Antibody Fv variants against a pyridoxamine 5'-phosphate oxidase

The target was pyridoxamine 5'-phosphate oxidase from Bacillota.

Target sequence: MDEVLKFLTDNKVFYLATVNGDAPALRPFGFAMKYNNKLYFCTANTKNVYKQLKANPKMQISATSPEGKWLRLNGKAVFNTSKESQEAVLNTMPMLKNMYTVGDPTFETFYIDQADATFYDMQGNSHNVKF

Starting Fv, numbered sequentially along each chain: VH: EVQLVESGGGLIQPGGSLRLSCVVSGFTVSSYRMSWIRQAPGKGLEWVSVILHDGKTYYADSVKGRFTISRDSSQNTLYLQMNSLRAEDTAVYYCARIINGFEAWGQGTLVTVSS VL: DIQMTQSPSPLSASVGDRVTITCQASQDILDELNWYQQKPGKAPKLLIHDQEPANAGVPSRFSGSGSGTDFTFTISSLQPEDIATYYCQQSYNLPLTFGGGTKVEIK

Modelled complex:
């Protein structure tokens, strides 16, 4: 898990894929944190990504480094919003305080469950972590 | 039905003060982030201020220290207190509700700051 | 502050034309960009939120695309009622900032 968080954080922007009916949907994300020994993300429950993950929790993340290394992360979203998780998000990325407050009913946090991450390099090597 | 109605605009001399009101209906003013946006005649849109769900406020640098955003849930009204007005504050002022963006707007009220 | 540079301004086109307006952010804003339509004498109207239609009432000829710093708003077939000024606006960080606007006219 720490290797995945480091890769996502070092490369700043990653892409999160969801199921939208019978089609894929994809958007950039810029936030990840370790909270209660899980890999957490955040969104608003007014956004399409939230509605899609509530309908089908299957998700995939992809990220790349400037050196051509890349990550594929599969798993299932589990929404687990509390004032404590919201506070953890705002402490991790204080810029979000300009938009969200603890107790905001639209502010959602979720973690990835049954995570299966594979790292690839330019030489055809890979390694896998699960969590 | 969601409605926002601004009032309190008018002609004022530089250095003067005005208070704008935005009466909302179809929702509770304190349940959403609320914002003021202005537009000088013939110019583009400029964000002025926001009040968050918990009452925390933020301002554009051009108005910080002179303008105060507030709300009154009992009257379901958003306010903008404008002090030390300058010619460059001349604009139509809109109130707006924030969800995924500025999704509901009033029709605006004109403030003219002129000697 | 995140500056938004919008082009072209102004724009003249014929009914039925494909119209493209671009918006460039001074830094990466993910997909946190909105598009508004403003007709003369009226308040702005949100058309596109995060490159998706804002609601079911937005005509399908309007679309947005892009991420990072470069964004595009498209009217696939310009209609007479689309005469308006169009603004991009980033919602990534305060202060919230708008592009300078693109006035679309029928020639």
């Amino acid at each position: 898990m720490d290797e995945v968080l480091k890769f996502l954080t070092d490369n700043k922007v990653f892409y999160l894929a969801t199921v939208n009916g019978d089609a894929p949907a994809l958007r950039p994300f810029g936030f990840a944190m370790k909270y209660n020994n899980k890999l957490y993300f955040c969104t608003a429950n007014t956004k399409n990504v939230y509605k899609q993950l509530k309908a089908n929790p299957k998700m995939q993340i992809s990220a790349t480094s400037p050196e051509g290394k890349w990550l594929r992360l599969n798993g299932k979203a589990v929404f687990n919003t509390s004032k404590e998780s919201q506070e953890a998000v705002l402490n991790t990325m204080p810029m979000l305080k300009n938009m969200y407050t603890v107790g905001d009913p639209t502010f959602e946090t979720f973690y990835i469950d049954q995570a299966d991450a594979t790292f690839y390099d330019m030489q055809g090597n890979s390694h896998n972590v699960k969590f | 039905e969601v409605q926002l109605v601004e009032s309190g605009g008018g002609l004022i001399q530089p250095g003067g003060s005005l208070r704008l009101s935005c009466v909302v209906s179809g929702f509770t003013v304190s349940s959403y982030r609320m914002s003021w946006i202005r537009q000088a005649p013939g110019k583009g849109l400029e964000w002025v201020s926001v009040i968050l769900h918990d009452g925390k406020t933020y301002y554009a640098d051009s108005v910080k220290g002179r303008f105060t955003i507030s709300r009154d849930s009992s009257q379901n009204t958003l306010y903008l207190q404008m002090n030390s007005l300058r010619a460059e504050d001349t604009a139509v002022y809109y109130c707006a509700r924030i969800i995924n963006g500025f999704e509901a707007w009033g029709q605006g009220t004109l403030v003219t700051v002129s000697s | 502050d995140i500056q938004m540079t919008q082009s072209p301004s102004p724009l003249s086109a014929s009914v039925g034309d494909r119209v493209t307006i671009t918006c460039q952010a001074s830094q990466d804003i993910l997909d946190e960009l909105n598009w508004y339509q403003q007709k003369p004498g009226k308040a702005p109207k949100l058309l596109i939120h995060d490159q998706e239609p804002a609601n079911a009432g937005v005509p399908s000829r309007f679309s947005g695309s892009g991420s990072g710093t470069d964004f595009t708003f498209t009217i696939s077939s310009l209609q007479p009622e689309d005469i308006a000024t169009y603004y991009c606006q980033q919602s990534y960080n305060l202060p919230l900032t708008f592009g300078g606007g693109t006035k679309v006219e029928i020639k």

All structures and changes in binding were predicted by computer rather than measured in the laboratory.

The first variant carried R to I at heavy position 33, in CDR-H1, where the arginine hydrogen-bonded to the backbone of target M99. The predicted effect on binding was strongly detrimental. The complex could not be modelled reliably, but isoleucine's inability to donate a side-chain hydrogen bond was a plausible cause. The starting design remained the incumbent, the best design so far and the basis for the next variant.

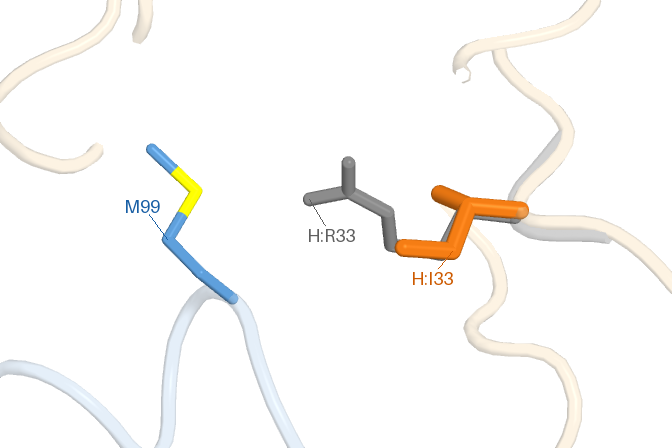
R to I at heavy position 33 near target M99, overlaid on the incumbent's pose, with the old side chain gray, the new one orange and the target blue. These views use one predicted model apiece and draw its polar contacts as dashes; the discussion ignores those that don't recur across predictions.

The second variant combined Y to P at heavy position 58 (CDR-H2) with I to E at heavy position 99 (CDR-H3). The tyrosine hydrogen-bonded to the backbone of target K97 and lay against N98, while the isoleucine rested on target T46. The predicted binding outlook was neutral, and the incumbent was kept. Heavy P58 and E99 only grazed target N98 and T46, respectively, but a new contact between heavy L52 and target M99 may have offset the losses.

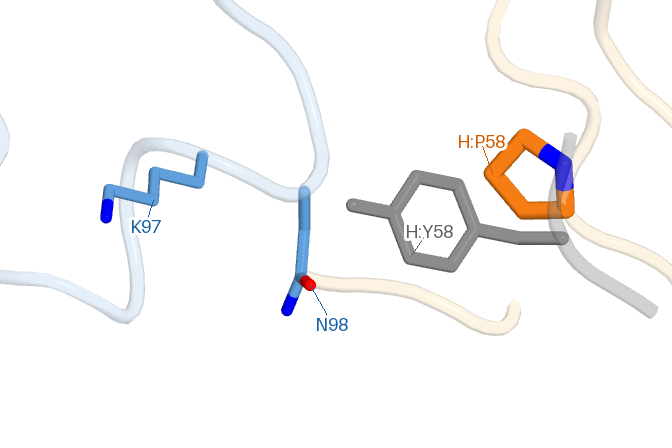
Y to P at heavy position 58, with target K97 and N98.

Two CDR-L2 replacements followed, D to F at light position 50 and E to S at light position 52. The aspartate formed a salt bridge with target K47, and the glutamate a hydrogen bond with target N48. When both replacements were introduced, predicted binding was greatly weakened. No dependable pose emerged. Loss of the charge partner for K47 was a likely factor, although the two effects were not separated.

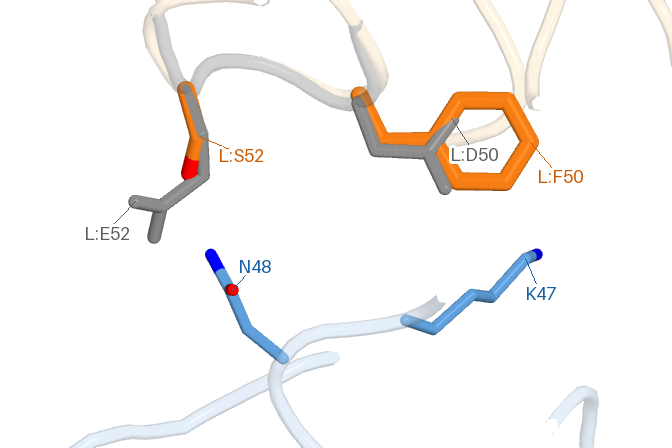
D to F at light position 50 and E to S at light position 52, overlaid on the incumbent's pose, with target K47 and N48.

The next replacement was R to F at heavy position 33, the residue bonded to the backbone of target M99. Its computed effect on binding was highly unfavorable. The model gave no trustworthy placement of the antibody, suggesting that aromatic bulk could not stand in for a charged hydrogen-bond donor.

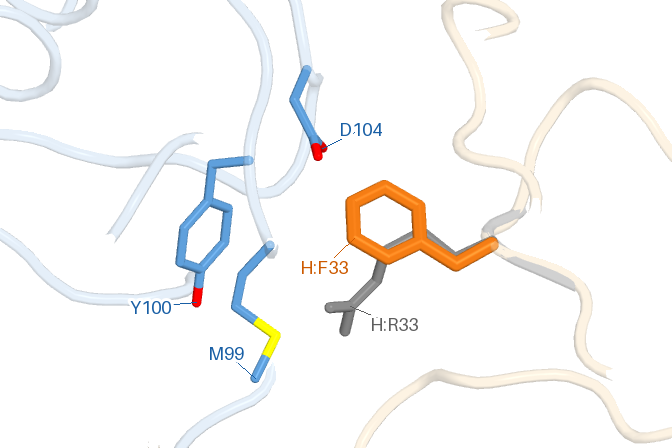
R to F at heavy position 33, overlaid on the incumbent's pose, with target M99, Y100 and D104.

The salt-bridge partner of target K47 was then changed alone, D to V at light position 50. The predicted binding outlook was strongly negative. Valine made no persistent contact with the target, which supported the inference that the lysine needed a carboxylate opposite it.

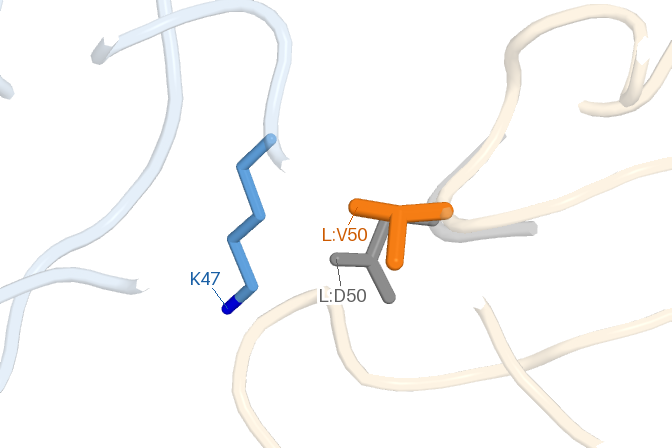
D to V at light position 50, with target K47.

In CDR-L1, L to M at light position 30 replaced a leucine nestled against target V13, P28 and F29. With methionine in place, modelled binding was much weaker. Only the P28 contact persisted, so the flexible, unbranched side chain probably fitted this hydrophobic patch less closely.

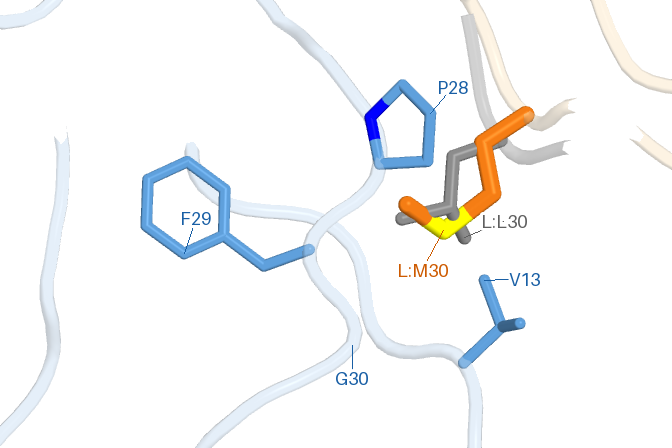
L to M at light position 30, with target V13, P28, F29 and G30.

The neighboring residue, which touched target P28, was changed from D to L at light position 31. The effect on binding was predicted to be severely detrimental. The new leucine reached target V13, P28 and F29, but light L30 lost its packing against target F29, as did light N93 against M95 and heavy Y58 against N98. The adjacent leucines may have competed for one patch and shifted the wider interface.

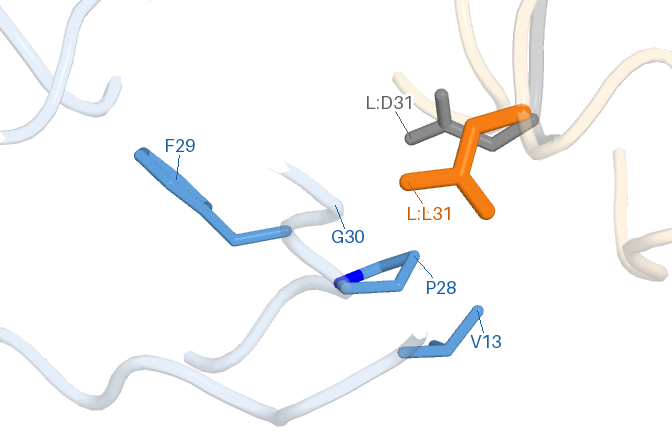
D to L at light position 31, with the incumbent overlaid on the new pose beside target V13, P28, F29 and G30.

Another variant altered the hydrogen-bond donor to target M99 through R to G at heavy position 33. Its computed binding outlook was very poor. The pose was again uncertain. Like isoleucine and phenylalanine, glycine offered neither a charge nor a side-chain donor, which probably mattered more than size.

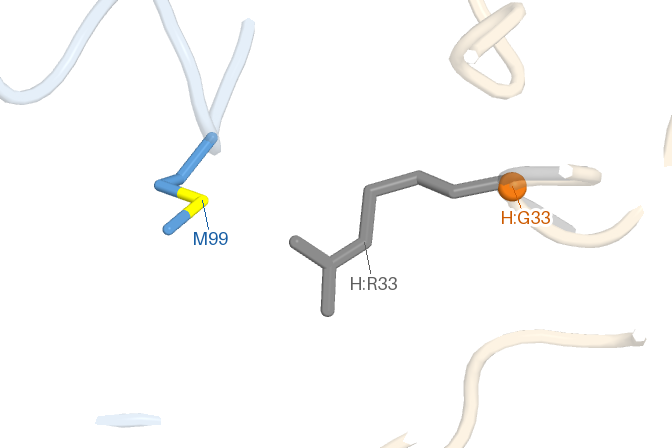
R to G at heavy position 33, overlaid on the incumbent's pose, with target M99.

Next, L to V at light position 30 was paired with D to E at light position 50. The leucine covered target V13, P28 and F29, and the aspartate paired with target K47. When these replacements entered the incumbent, still the starting design, predicted binding fell sharply. Light E50 kept the salt bridge, while light V30 retained P28 and F29 but lost V13. Either valine's shorter reach or glutamate's extra length could have been responsible.

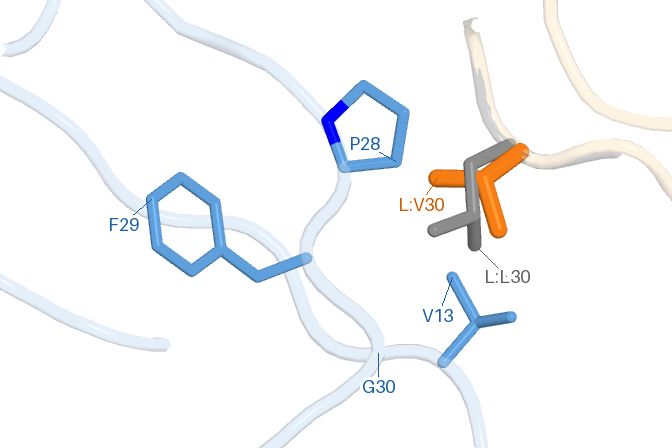
L to V at light position 30, with target V13, P28, F29 and G30.

The arginine bonded to target M99 was then changed from R to K at heavy position 33. The predicted effect on binding was favorable, and this variant became the incumbent. Lysine preserved the positive charge and the backbone hydrogen bond, unlike the other side chains tried there. Its smaller tip may have fitted better, although the unchanged contact did not explain the gain.

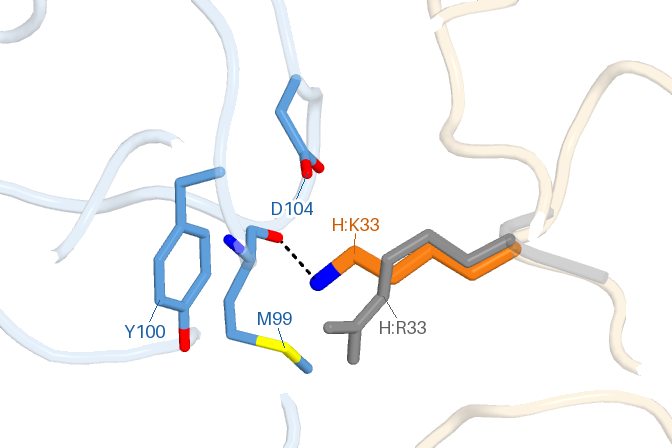
R to K at heavy position 33, with target M99, Y100 and D104.

On this background, L to S at heavy position 52 (CDR-H2) was combined with N to Y at heavy position 100 (CDR-H3). The leucine lay against target M99 and T101, and the asparagine sat against target T46, hydrogen-bonding to its backbone and side chain. The modelled binding outlook was strongly negative. Heavy S52 had no lasting target contact, and heavy Y100 touched T46 without the hydrogen bonds. Heavy D54 gained a hydrogen bond to target T101 and heavy K56 packed against it, while light E52 lost its bond to target N48. Either replacement could have driven the decline.

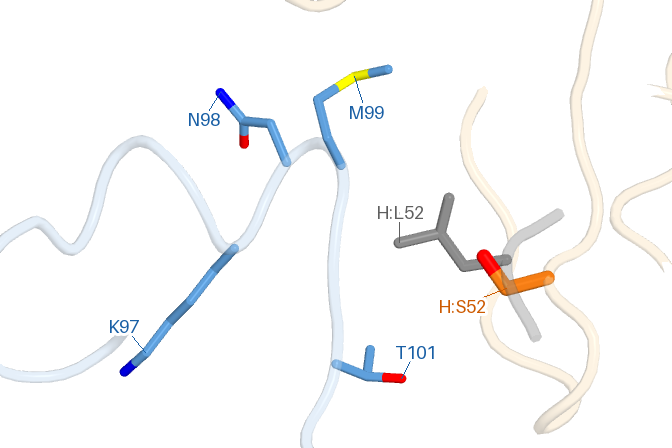
L to S at heavy position 52, with target K97, N98, M99 and T101.

In CDR-H2, H to Y at heavy position 53 replaced a histidine resting on target P105. When it was introduced, predicted binding was essentially unchanged, and the incumbent was kept. Tyrosine touched target D104 as well as P105, but the added contact apparently contributed little.

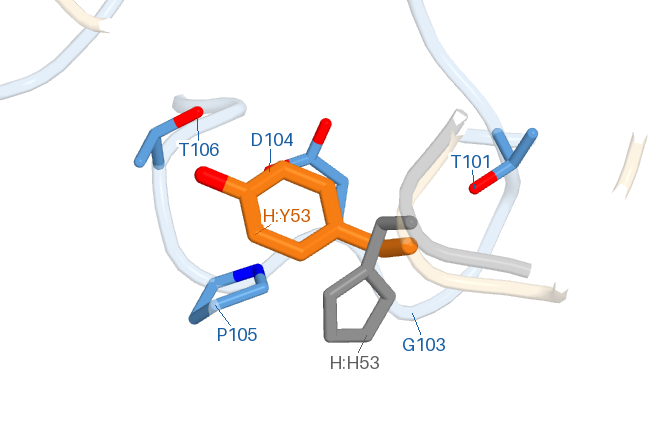
H to Y at heavy position 53, with target T101, G103, D104, P105 and T106.

The same replacement, H to Y at heavy position 53, was then joined by Q to V at light position 51 (CDR-L2). The histidine contacted target P105, whereas the glutamine had no consistent target contact. The computed effect on binding was favorable, and both replacements were carried forward. Heavy Y53 spread across target G103, D104 and P105, light V51 stayed out of regular contact, and light E52 lost its interactions with target N48. Since tyrosine alone had been neutral, valine seemed to help indirectly, perhaps by adjusting its loop. It was not tested alone.

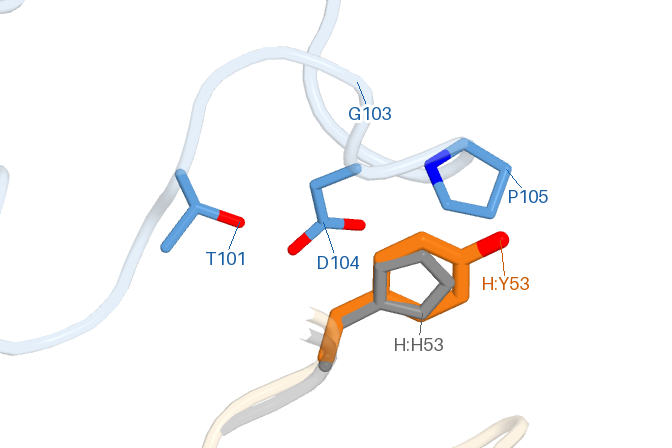
H to Y at heavy position 53, with target T101, G103, D104 and P105.

The next variant carried Y to R at heavy position 58, where tyrosine bonded to the backbone of target K97 and leaned on N98. The predicted binding outlook was positive, making this the incumbent. Arginine hydrogen-bonded to the backbones of both residues, probably because its flexible chain and multiple donors suited their carbonyl groups.

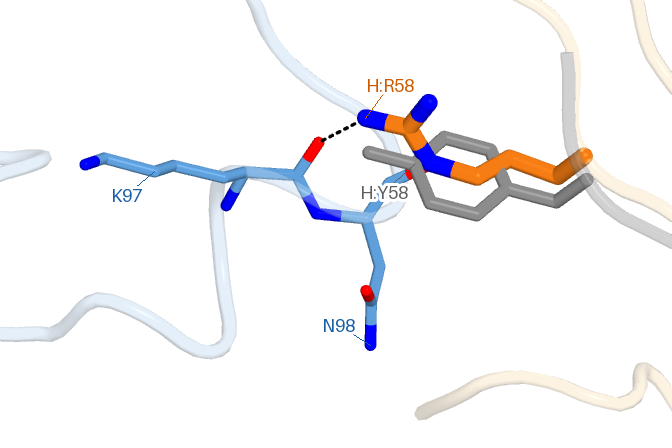
Y to R at heavy position 58, with target K97 and N98.

The leucine on target V13, P28 and F29 was then changed from L to W at light position 30. When tryptophan was introduced, predicted binding was weakened, and the incumbent was kept. The ring touched target P28 and G30 but lost V13 and F29, suggesting that it was too large to sit where leucine had.

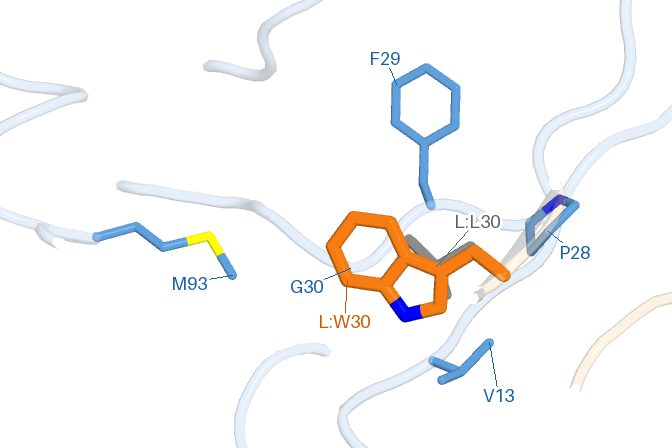
L to W at light position 30, with target V13, P28, F29, G30 and M93.

The best design overall carried heavy K33, Y53 and R58 together with light V51, and was predicted to bind far better than the starting design. In its confidently modelled interface, heavy K33 also packed against target M99 and formed a salt bridge with target D104.

Final sequence: VH: EVQLVESGGGLIQPGGSLRLSCVVSGFTVSSYKMSWIRQAPGKGLEWVSVILYDGKTRYADSVKGRFTISRDSSQNTLYLQMNSLRAEDTAVYYCARIINGFEAWGQGTLVTVSS VL: DIQMTQSPSPLSASVGDRVTITCQASQDILDELNWYQQKPGKAPKLLIHDVEPANAGVPSRFSGSGSGTDFTFTISSLQPEDIATYYCQQSYNLPLTFGGGTKVEIK

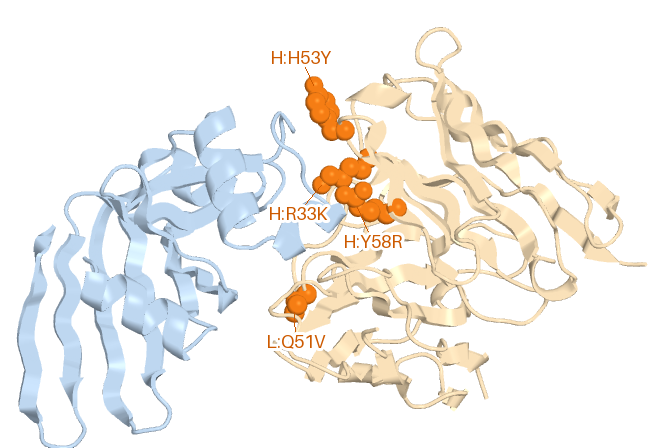
The final complex, with the target pale blue, the antibody pale orange and the side chains that differ from the start as orange spheres.

Along target K97 to P105, the predictions favored positively charged donors directed at the backbone, namely lysine at heavy 33 and arginine at heavy 58. They also favored tyrosine at heavy 53 when accompanied by valine at light 51. The target's V13, P28 and F29 patch was best served by leucine at light 30, and target K47 by aspartate at light 50, alongside light E32. The best design also kept heavy L52 against target M99, heavy N100 hydrogen-bonded to target T46, and the unvaried light Y92, N93 and L94 against target M95, N98 and M99.

The predictions disfavored uncharged residues at heavy 33, loss of the acid at light 50, methionine or tryptophan at light 30, and a second leucine at light 31. They also disfavored heavy S52 paired with Y100, and even the conservative pairing of light V30 with E50, suggesting that this surface required a close match in side-chain shape as well as chemistry.